The target is a nucleotidyltransferase domain-containing protein from Clostridia: MSLNNLDLNDSQRKALYQLKKRINNKYSIVETLVFGSVARNEAEIGSDLDVLVLTNKGMSHKEKHEIYALVTEVNLEYNTNLSVLIVDKVGWESGLYSVLPIKDEIKRDGVRF

The starting antibody Fv, with heavy (HC) and light (LC) chains each numbered sequentially, is: VH: QVQLVQSGAEVKKPGASVKVSCKASGYTFTSYYIHWVRQAPGQGLEYMGWIRPTSGSTNYAQKFQGRVTMTRDTSISTVYMEVRRLRSDDTAVYYCATDEGDTDVWGQGTLVTVSS VL: DIVMTQSPSSLSASVGDRVTITCRASQNINNYLHWYQHEPGKAPKLLIYAADFLAGGVTSRFSGSGSGTDFTLTISTLQPEDFATYYCLQGNSQILTFGGGTKVDIK

This is the structural model for those sequences.
């Protein structure tokens, strides 16, 4: 499944590309995925564009806030509503998130980009 | 406006080293990767590697491992690319480049000529 | 490194022709494929980024398509200033790689 299969406008596609690029400039990321109502093609006008950012290592509170600042910048620049969930690979595969329903949702519906 | 200005042309002998500078202006130097690309006369574009100015982290294309070193001086918004043990086939125009929005920014190029 | 195979390596065309250039990646690179126009002695010029987005300031005669491993650059109506060498560049991995280039010459 690719982003081309989702109902995204050009601003949203540019925003996703720019977000990944800007995060990757500062941090090592494993994957980025769209999830939630957009990934299910169930989004309404104004819905958040939910993004999982899977990182190689755990991130401090300060580092997460730097990523949130990048999300804010991209949202303002492209007039989008990106919302991110930041999880490290260990926490995702075997830690806190490994048993939560949101992991099953993302495994089922998530679209890598 | 983001600009990248490179050091001037150099003539070197085989076996020597060359260090090309790339000075950034018009934005916070810690924004994005600086990439290095070269083009030998009559050849295609060849990717060399990147440096992250914020951390100094680098990664080099396999061909250049062991001969290329990239460094930065954040106090003057400058990155450096050094090629050691020069050979005549290292003669090329060397470019630094970075991304900006929906386009990219390239330095003007630095001709390095390696001749005996 | 991801290997990018570009074809043809050269072609001859007339002003007004539709030109198509292809690029194949040795593995999936999603849509992280960029197209450059290059004249010797000048810096490369970005035409298309992320497979199909037109770069700022670039004429709409250029278009890109594809995803995964197979990508295409199209020049709809070739102009005199379009005779140059074209390169694809993958940006999916830590080390970027150029295709071998396609030289577009006057027929």
């Amino acid at each position: 499944m690719s982003l081309n299969n989702l109902d995204l406008n050009d601003s949203q596609r540019k925003a996703l590309y720019q977000l990944k690029k800007r995060i990757n400039n500062k941090y090592s990321i494993v994957e980025t995925l769209v999830f939630g109502s957009v990934a299910r093609n169930e989004a309404e006008i104004g819905s958040d564009l939910d993004v999982l950012v899977l990182t190689n290592k755990g991130m401090s509170h300060k580092e997460k806030h730097e990523i949130y600042a990048l999300v804010t910048e991209v949202n303002l620049e492209y007039n989008t509503n990106l919302s991110v969930l930041i999880v490290d690979k260990v926490g995702w595969e075997s830690g806190l998130y490994s048993v939560l329903p949101i992991k099953d949702e993302i495994k089922r519906d998530g679209v890598r980009f | 406006q983001v600009q990248l200005v490179q050091s001037g042309a150099e003539v070197k002998k085989p076996g020597a080293s060359v260090k090309v500078s790339c000075k950034a202006s018009g934005y916070t130097f810690t924004s994005y990767y600086i990439h290095w690309v070269r083009q030998a006369p009559g050849q295609g574009l060849e990717y060399m590697g990147w440096i992250r100015p914020t951390s100094g982290s680098t990664n080099y294309a396999q061909k250049f491992q062991g001969r290329v070193t990239m460094t930065r001086d954040t106090s003057i918004s400058t990155v450096y690319m050094e090629v050691r043990r020069l050979r005549s086939d290292d003669t090329a125009v060397y470019y630094c480049a970075t991304d900006e929005g929906d386009t990219d920014v390239w330095g003007q190029g630095t001709l390095v000529t390696v001749s005996s | 490194d991801i290997v990018m195979t570009q074809s043809p390596s050269s072609l001859s065309a007339s002003v007004g022709d539709r030109v198509t250039i292809t690029c194949r990646a040795s593995q999936n690179i999603n849509n992280y494929l960029h197209w450059y126009q290059h004249e010797p002695g000048k810096a490369p010029k970005l035409l298309i980024y992320a497979a199909d987005f037109l770069a700022g300031g670039v004429t709409s005669r250029f278009s890109g398509s594809g995803s995964g491993t197979d990508f295409t650059l199209t020049i709809s109506t070739l102009q005199p200033e379009d005779f140059a060498t074209y390169y694809c560049l993958q940006g999916n991995s830590q080390i970027l790689t150029f295709g071998g280039g396609t030289k577009v010459d006057i027929k």

All structures and binding changes here are computed predictions, not laboratory measurements.

Trial 1 is HC D99P, and predicted binding comes out weaker than for the starting design. Asp99, in CDR-H3, lies against target Lys21 and forms a salt bridge with it. Proline cannot pair with that charge, which may explain the loss, although the variant has no reliable pose to inspect.

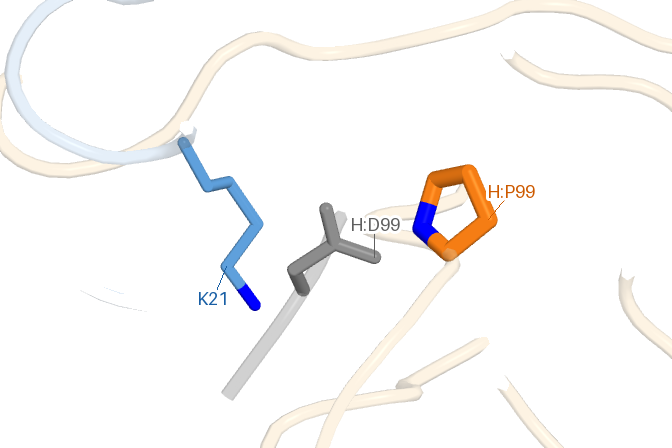
HC D99P overlaid on the earlier pose near target Lys21, with the old side chain gray, the new one orange and target residues blue. In every panel, a dashed line is a polar contact in that particular model; the description keeps to bonds found in a majority of the models.

In trial 2, the binder bearing LC F53R is predicted to engage the target less tightly than the starting design does. Phe53, in CDR-L2, rests on target Arg13 and Lys14. The arginine cannot be placed with confidence, but another positive charge is probably unwelcome beside those two.

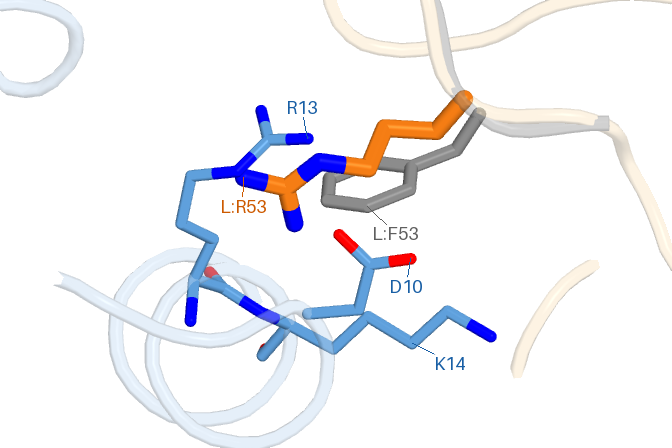
LC F53R overlaid on the earlier pose, with target Asp10, Arg13 and Lys14.

With HC Y33D and LC Y32M, Y49P and F53P in trial 3, modelled engagement is worse than at the start. Four aromatic contacts are at stake: HC Tyr33 on target Asn25, LC Tyr32 and Tyr49 on target Tyr17, and LC Phe53 on target Arg13 and Lys14. Lost packing is a plausible cause, but the new pose is uncertain and no mutation can be singled out.

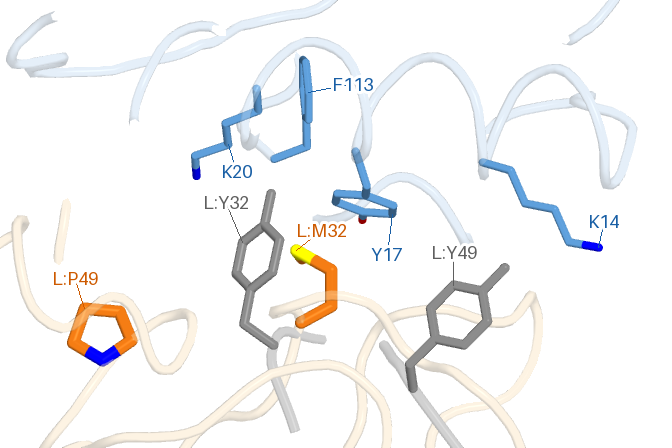
LC Y32M and Y49P, with target Lys14, Tyr17, Lys20 and Phe113.

Trial 4 combines HC G101Y with LC N30I and Y49D, and computed binding is weaker than for the starting design. The HC Gly101 backbone hydrogen-bonds to target Gln18, while LC Asn30 only grazes target Phe113. Crowding at the glycine site or loss of the framework Tyr49 ring could be responsible; the variant's placement is too doubtful to tell.

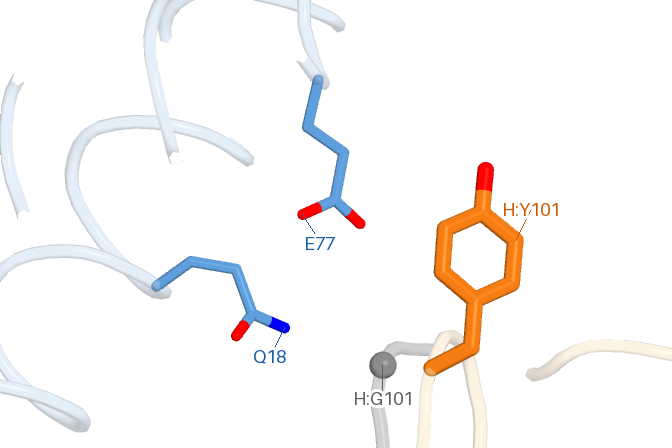
HC G101Y overlaid on the earlier pose, with target Gln18 and Glu77.

In trial 5, the binder bearing HC T54Y is predicted to hold the target more tightly than the starting design does. Thr54, in CDR-H2, makes no lasting contact, whereas tyrosine reaches target Lys26 at the end of a helix. The ring presumably offers a broad surface for the lysine's aliphatic stem. This variant becomes the working design.

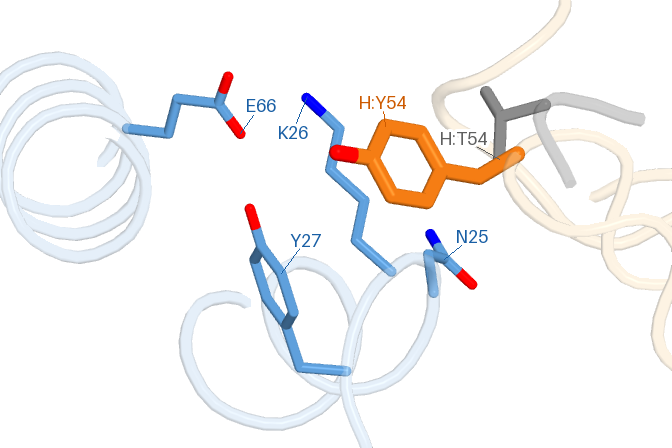
HC T54Y, with target Asn25, Lys26, Tyr27 and Glu66.

With LC D52E in trial 6, predicted engagement is far worse than for the working design. Asp52, in CDR-L2, forms a salt bridge with target Arg13. Glutamate keeps the charge and adds just one methylene, yet no dependable pose emerges. The extra length may fit poorly, but the contacts do not explain so large a drop.

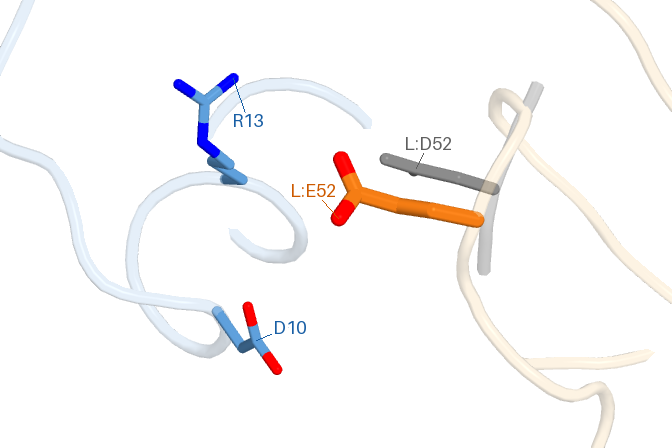
LC D52E, with target Asp10 and Arg13.

Trial 7 is LC N92F, and computed binding comes out about equal to that of the working design. Neither side chain at this CDR-L3 position makes a stable target contact. Elsewhere, HC Tyr54 picks up packing against target Tyr27, without evident benefit. The mutation is not kept.

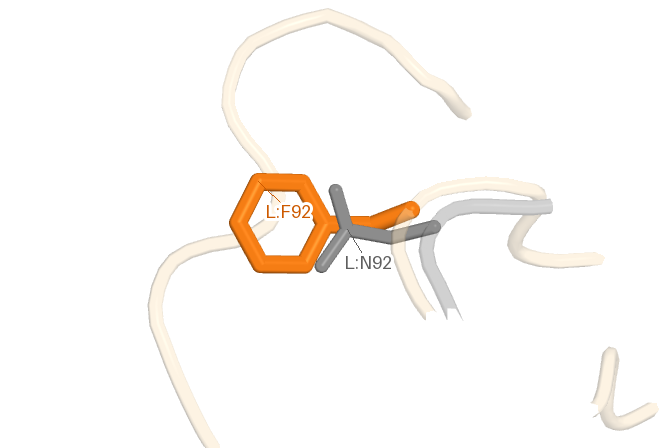
LC N92F, with no target residue close enough to draw.

In trial 8, the binder bearing HC Y33M, S57D and D99P is predicted to engage far more tightly than the working design, and replaces it. In CDR-H1, Met33 gives up the tyrosine's hydrogen bonds to target Asn24, but stays against target Asn25 and bonds to it backbone to backbone. Pro99 still leans on target Lys21 without the salt bridge, and Asp57, like the serine before it, has no steady partner.

The neighbours shift too. HC Arg52 gains a hydrogen bond to target Asn24, and HC Tyr54 meets target Tyr27 and bonds to target Glu63, while HC Ser31 loses its backbone bond to target Asn25. D99P was unfavorable alone, so its cost is apparently offset or altered here, but no one mutation can take the credit.

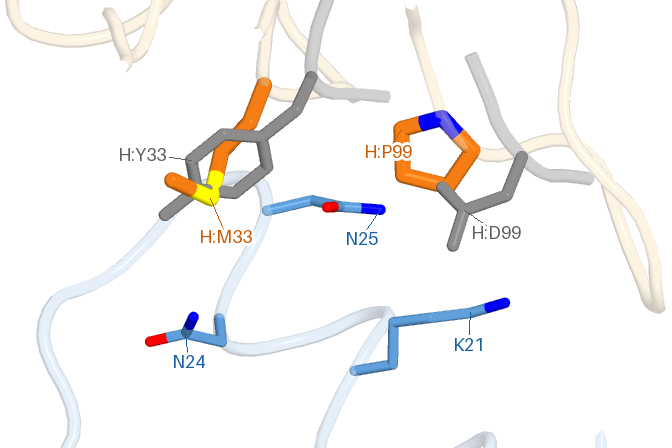
HC Y33M and D99P, with target Lys21, Asn24 and Asn25.

With HC S31Q, M33T and Y54L in trial 9, modelled engagement is far worse than for the working design, and the pose is unresolved. Ser31 is peripheral, but the other two are established contacts. Threonine may be too short to cover target Asn25, and leucine has neither a ring for target Lys26 and Tyr27 nor a hydroxyl for Glu63.

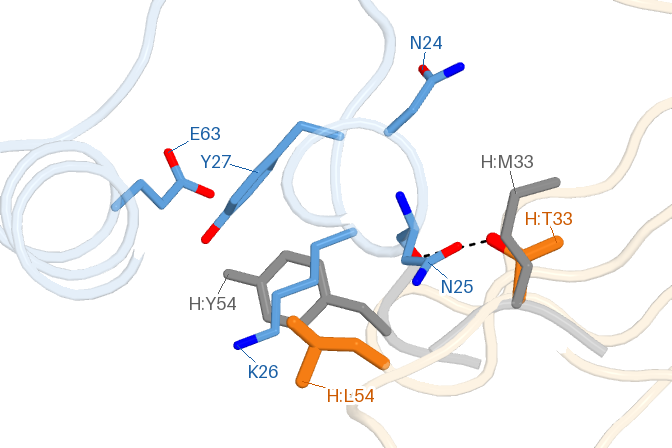
HC Y54L and M33T, with target Asn24, Asn25, Lys26, Tyr27 and Glu63.

Trial 10 brings HC R52T and Y54E together with LC Y32I and F53I, and predicted binding is far weaker than for the working design. The HC residues replaced cover target Asn24 through Tyr27; the LC rings cover target Arg13, Lys14, Tyr17 and Phe113. No credible pose remains, probably because both patches are disturbed at once.

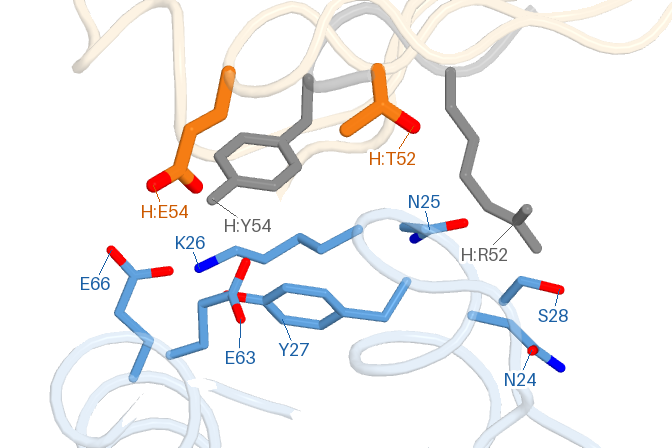
HC Y54E and R52T, with target Asn24 through Ser28, Glu63 and Glu66.

In trial 11, the binder bearing HC T30F, M33W and T103L is expected to engage far less tightly than the working design. Thr30 and Thr103 merely brush target Lys26 and Lys21, respectively, while Met33 sits against target Asn25. All three replacements are bulkier, so crowding is plausible, though there is no trustworthy pose to confirm it.

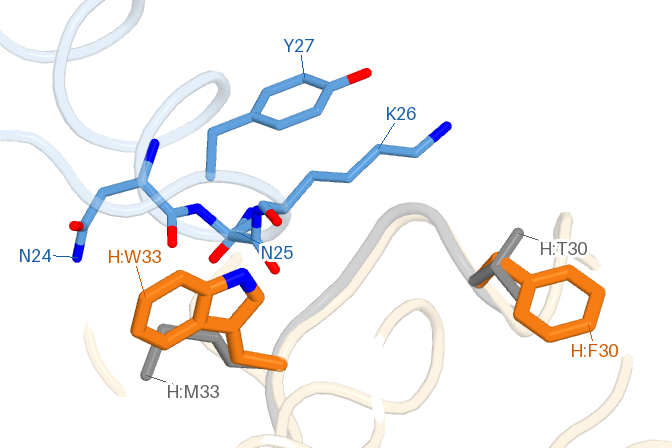
HC M33W and T30F overlaid on the earlier pose, with target Asn24 through Tyr27.

With HC P99M and LC D52S, N92F and L96Y in trial 12, predicted engagement is better than for the working design, and all four are carried forward. HC Met99 replaces the proline's packing against target Lys21 with a hydrogen bond from its own backbone. LC Ser52 gives up the salt bridge to target Arg13, so that bridge appears dispensable here. In CDR-L3, Tyr96 just reaches target Lys21, where leucine had no steady contact, and Phe92 finds no partner.

Elsewhere, HC Glu100 and LC His34 gain hydrogen bonds to target Asn25 and Tyr17, respectively, and LC Phe53 extends its packing to target Asp10. The bonds from HC Gly101 to target Gln18 and from LC Tyr32 to the target Phe113 backbone disappear. The gain belongs to the combination, although N92F alone made little difference earlier.

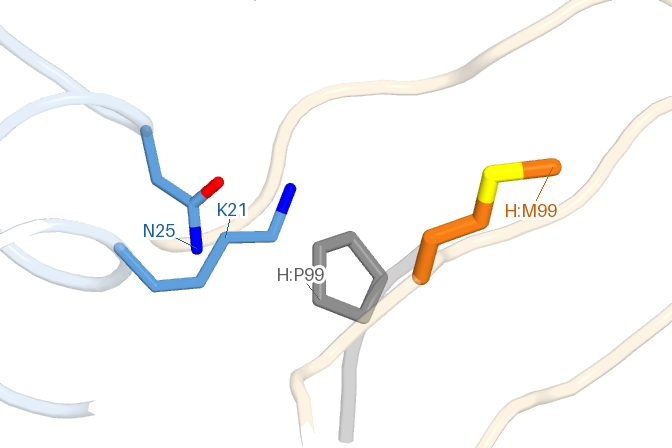
HC P99M, with target Lys21 and Asn25.

Trial 13 combines HC M33G and Y54N with LC F53L, and computed binding comes out far weaker than for the working design. Gly33 hardly reaches target Asn25, Asn54 trades packing against target Lys26 and Tyr27 for a bond to the Lys26 backbone, and Leu53 keeps target Arg13 and Lys14 but loses Asp10. HC Arg52 and LC His34 also lose hydrogen bonds to target Asn24 and Tyr17. New contacts from HC Glu100 and LC Tyr96 to target Lys21 apparently cannot make up for the smaller side chains.

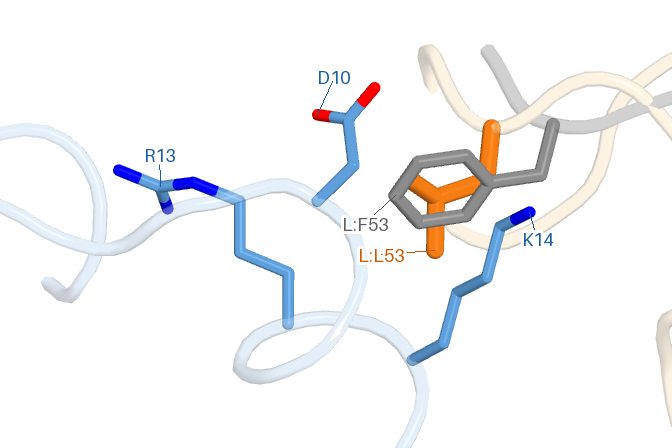
LC F53L, with target Asp10, Arg13 and Lys14.

In trial 14, the binder bearing HC R52N is predicted to hold the target far less tightly than the working design does. Arg52 lies along target Asn25, Lys26 and Ser28, and hydrogen-bonds to the Asn24 side chain and the backbones of Asn24 and Tyr27. A long, cationic donor suits the carbonyls typically exposed where a helix ends. Asparagine yields no secure pose and is probably too short to span this network.

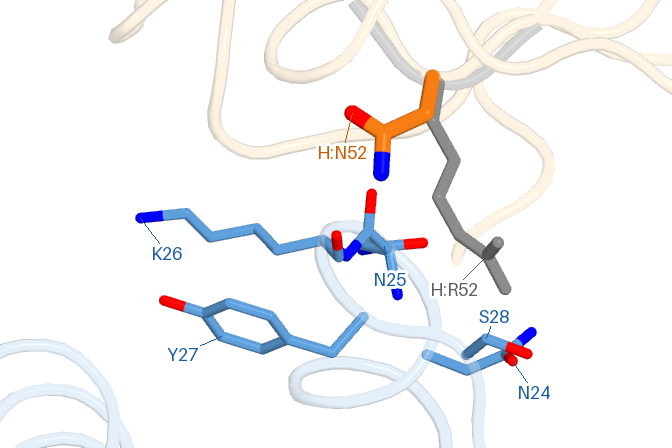
HC R52N overlaid on the earlier pose, with target Asn24 through Ser28.

With HC S31P, R52N, Y54T and E100R in trial 15, modelled engagement is far worse than for the working design, and the placement is unreliable. R52N alone could account for that. Removing the Tyr54 ring, reversing the charge of the glutamate bonded to target Asn25 and stiffening CDR-H1 may add costs that cannot be separated.

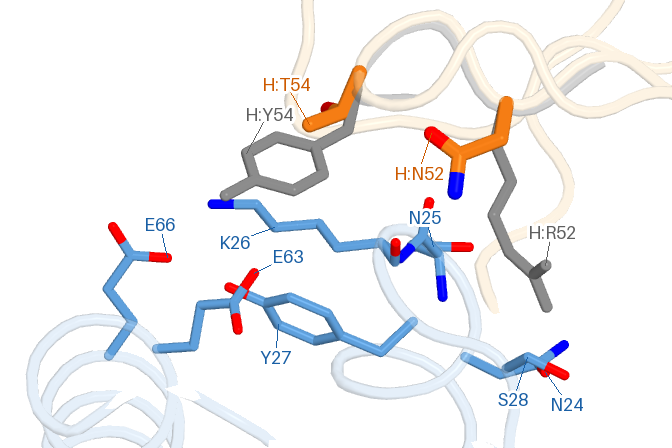
HC R52N and Y54T overlaid on the earlier pose, with target Asn24 through Ser28, Glu63 and Glu66.

Trial 16 pairs HC Y32I and G101I with LC Y32F, and predicted binding is far weaker than for the working design. HC Ile32 skims target Asn25 as the tyrosine did, and HC Ile101 packs against target Tyr17 and Gln18, which glycine scarcely reached. LC Phe32 keeps target Tyr17 and Phe113 and adds Lys20. Target Lys21 gains a salt bridge to HC Glu100 but loses its bond to the HC Met99 backbone. These contacts do not explain the drop, though isoleucine may strain a loop that needs glycine.

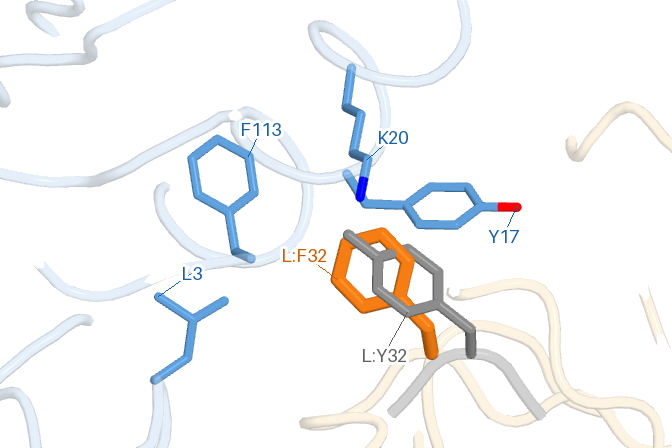
LC Y32F, with target Leu3, Tyr17, Lys20 and Phe113.

The best design is therefore that of trial 12, predicted to bind far better than the start. It carries HC Y33M, T54Y, S57D and D99M with LC D52S, N92F and L96Y: VH: QVQLVQSGAEVKKPGASVKVSCKASGYTFTSYMIHWVRQAPGQGLEYMGWIRPYSGDTNYAQKFQGRVTMTRDTSISTVYMEVRRLRSDDTAVYYCATMEGDTDVWGQGTLVTVSS VL: DIVMTQSPSSLSASVGDRVTITCRASQNINNYLHWYQHEPGKAPKLLIYAASFLAGGVTSRFSGSGSGTDFTLTISTLQPEDFATYYCLQGFSQIYTFGGGTKVDIK

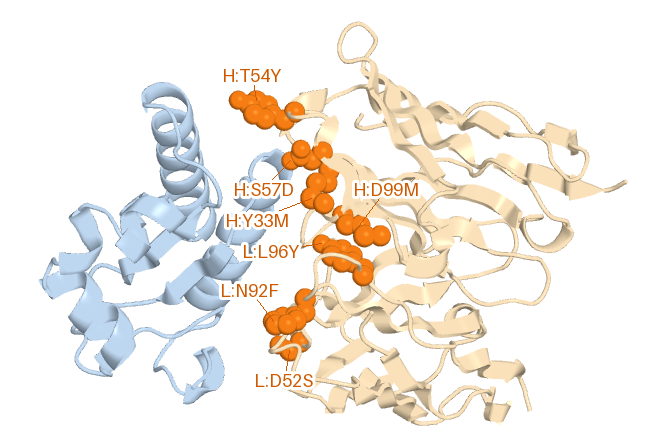
The final complex, with the target pale blue, the binder pale orange and side chains that differ from the start as orange spheres.

The predictions favor a binder that follows the target's helical face from Asp10 to Lys26 and grips the loop just beyond. The clearest evidence is in CDR-H2: a long hydrogen-bond donor, HC Arg52, for target Asn24 through Ser28, and an aromatic ring, HC Tyr54, against target Lys26 and Tyr27. Flexible HC Met33 and hydrogen-bonding HC Glu100 serve target Asn25, and the HC Met99 backbone holds target Lys21, though support for these comes only from combinations. On the LC, the favored arrangement keeps aromatic Phe53 over target Arg13 and Lys14, with LC Tyr32, His34, Tyr49 and Ala50 around target Tyr17.

The predictions argue against shortening HC Arg52, or placing arginine at LC 53 or glutamate at LC 52. Less directly, they disfavor stripping out the rings at HC 54 and on the LC, very small or very bulky residues at HC 33, and bulk at HC Gly101. The starting salt bridges to target Lys21 and Arg13 can be given up, but that is predicted to pay only alongside other mutations.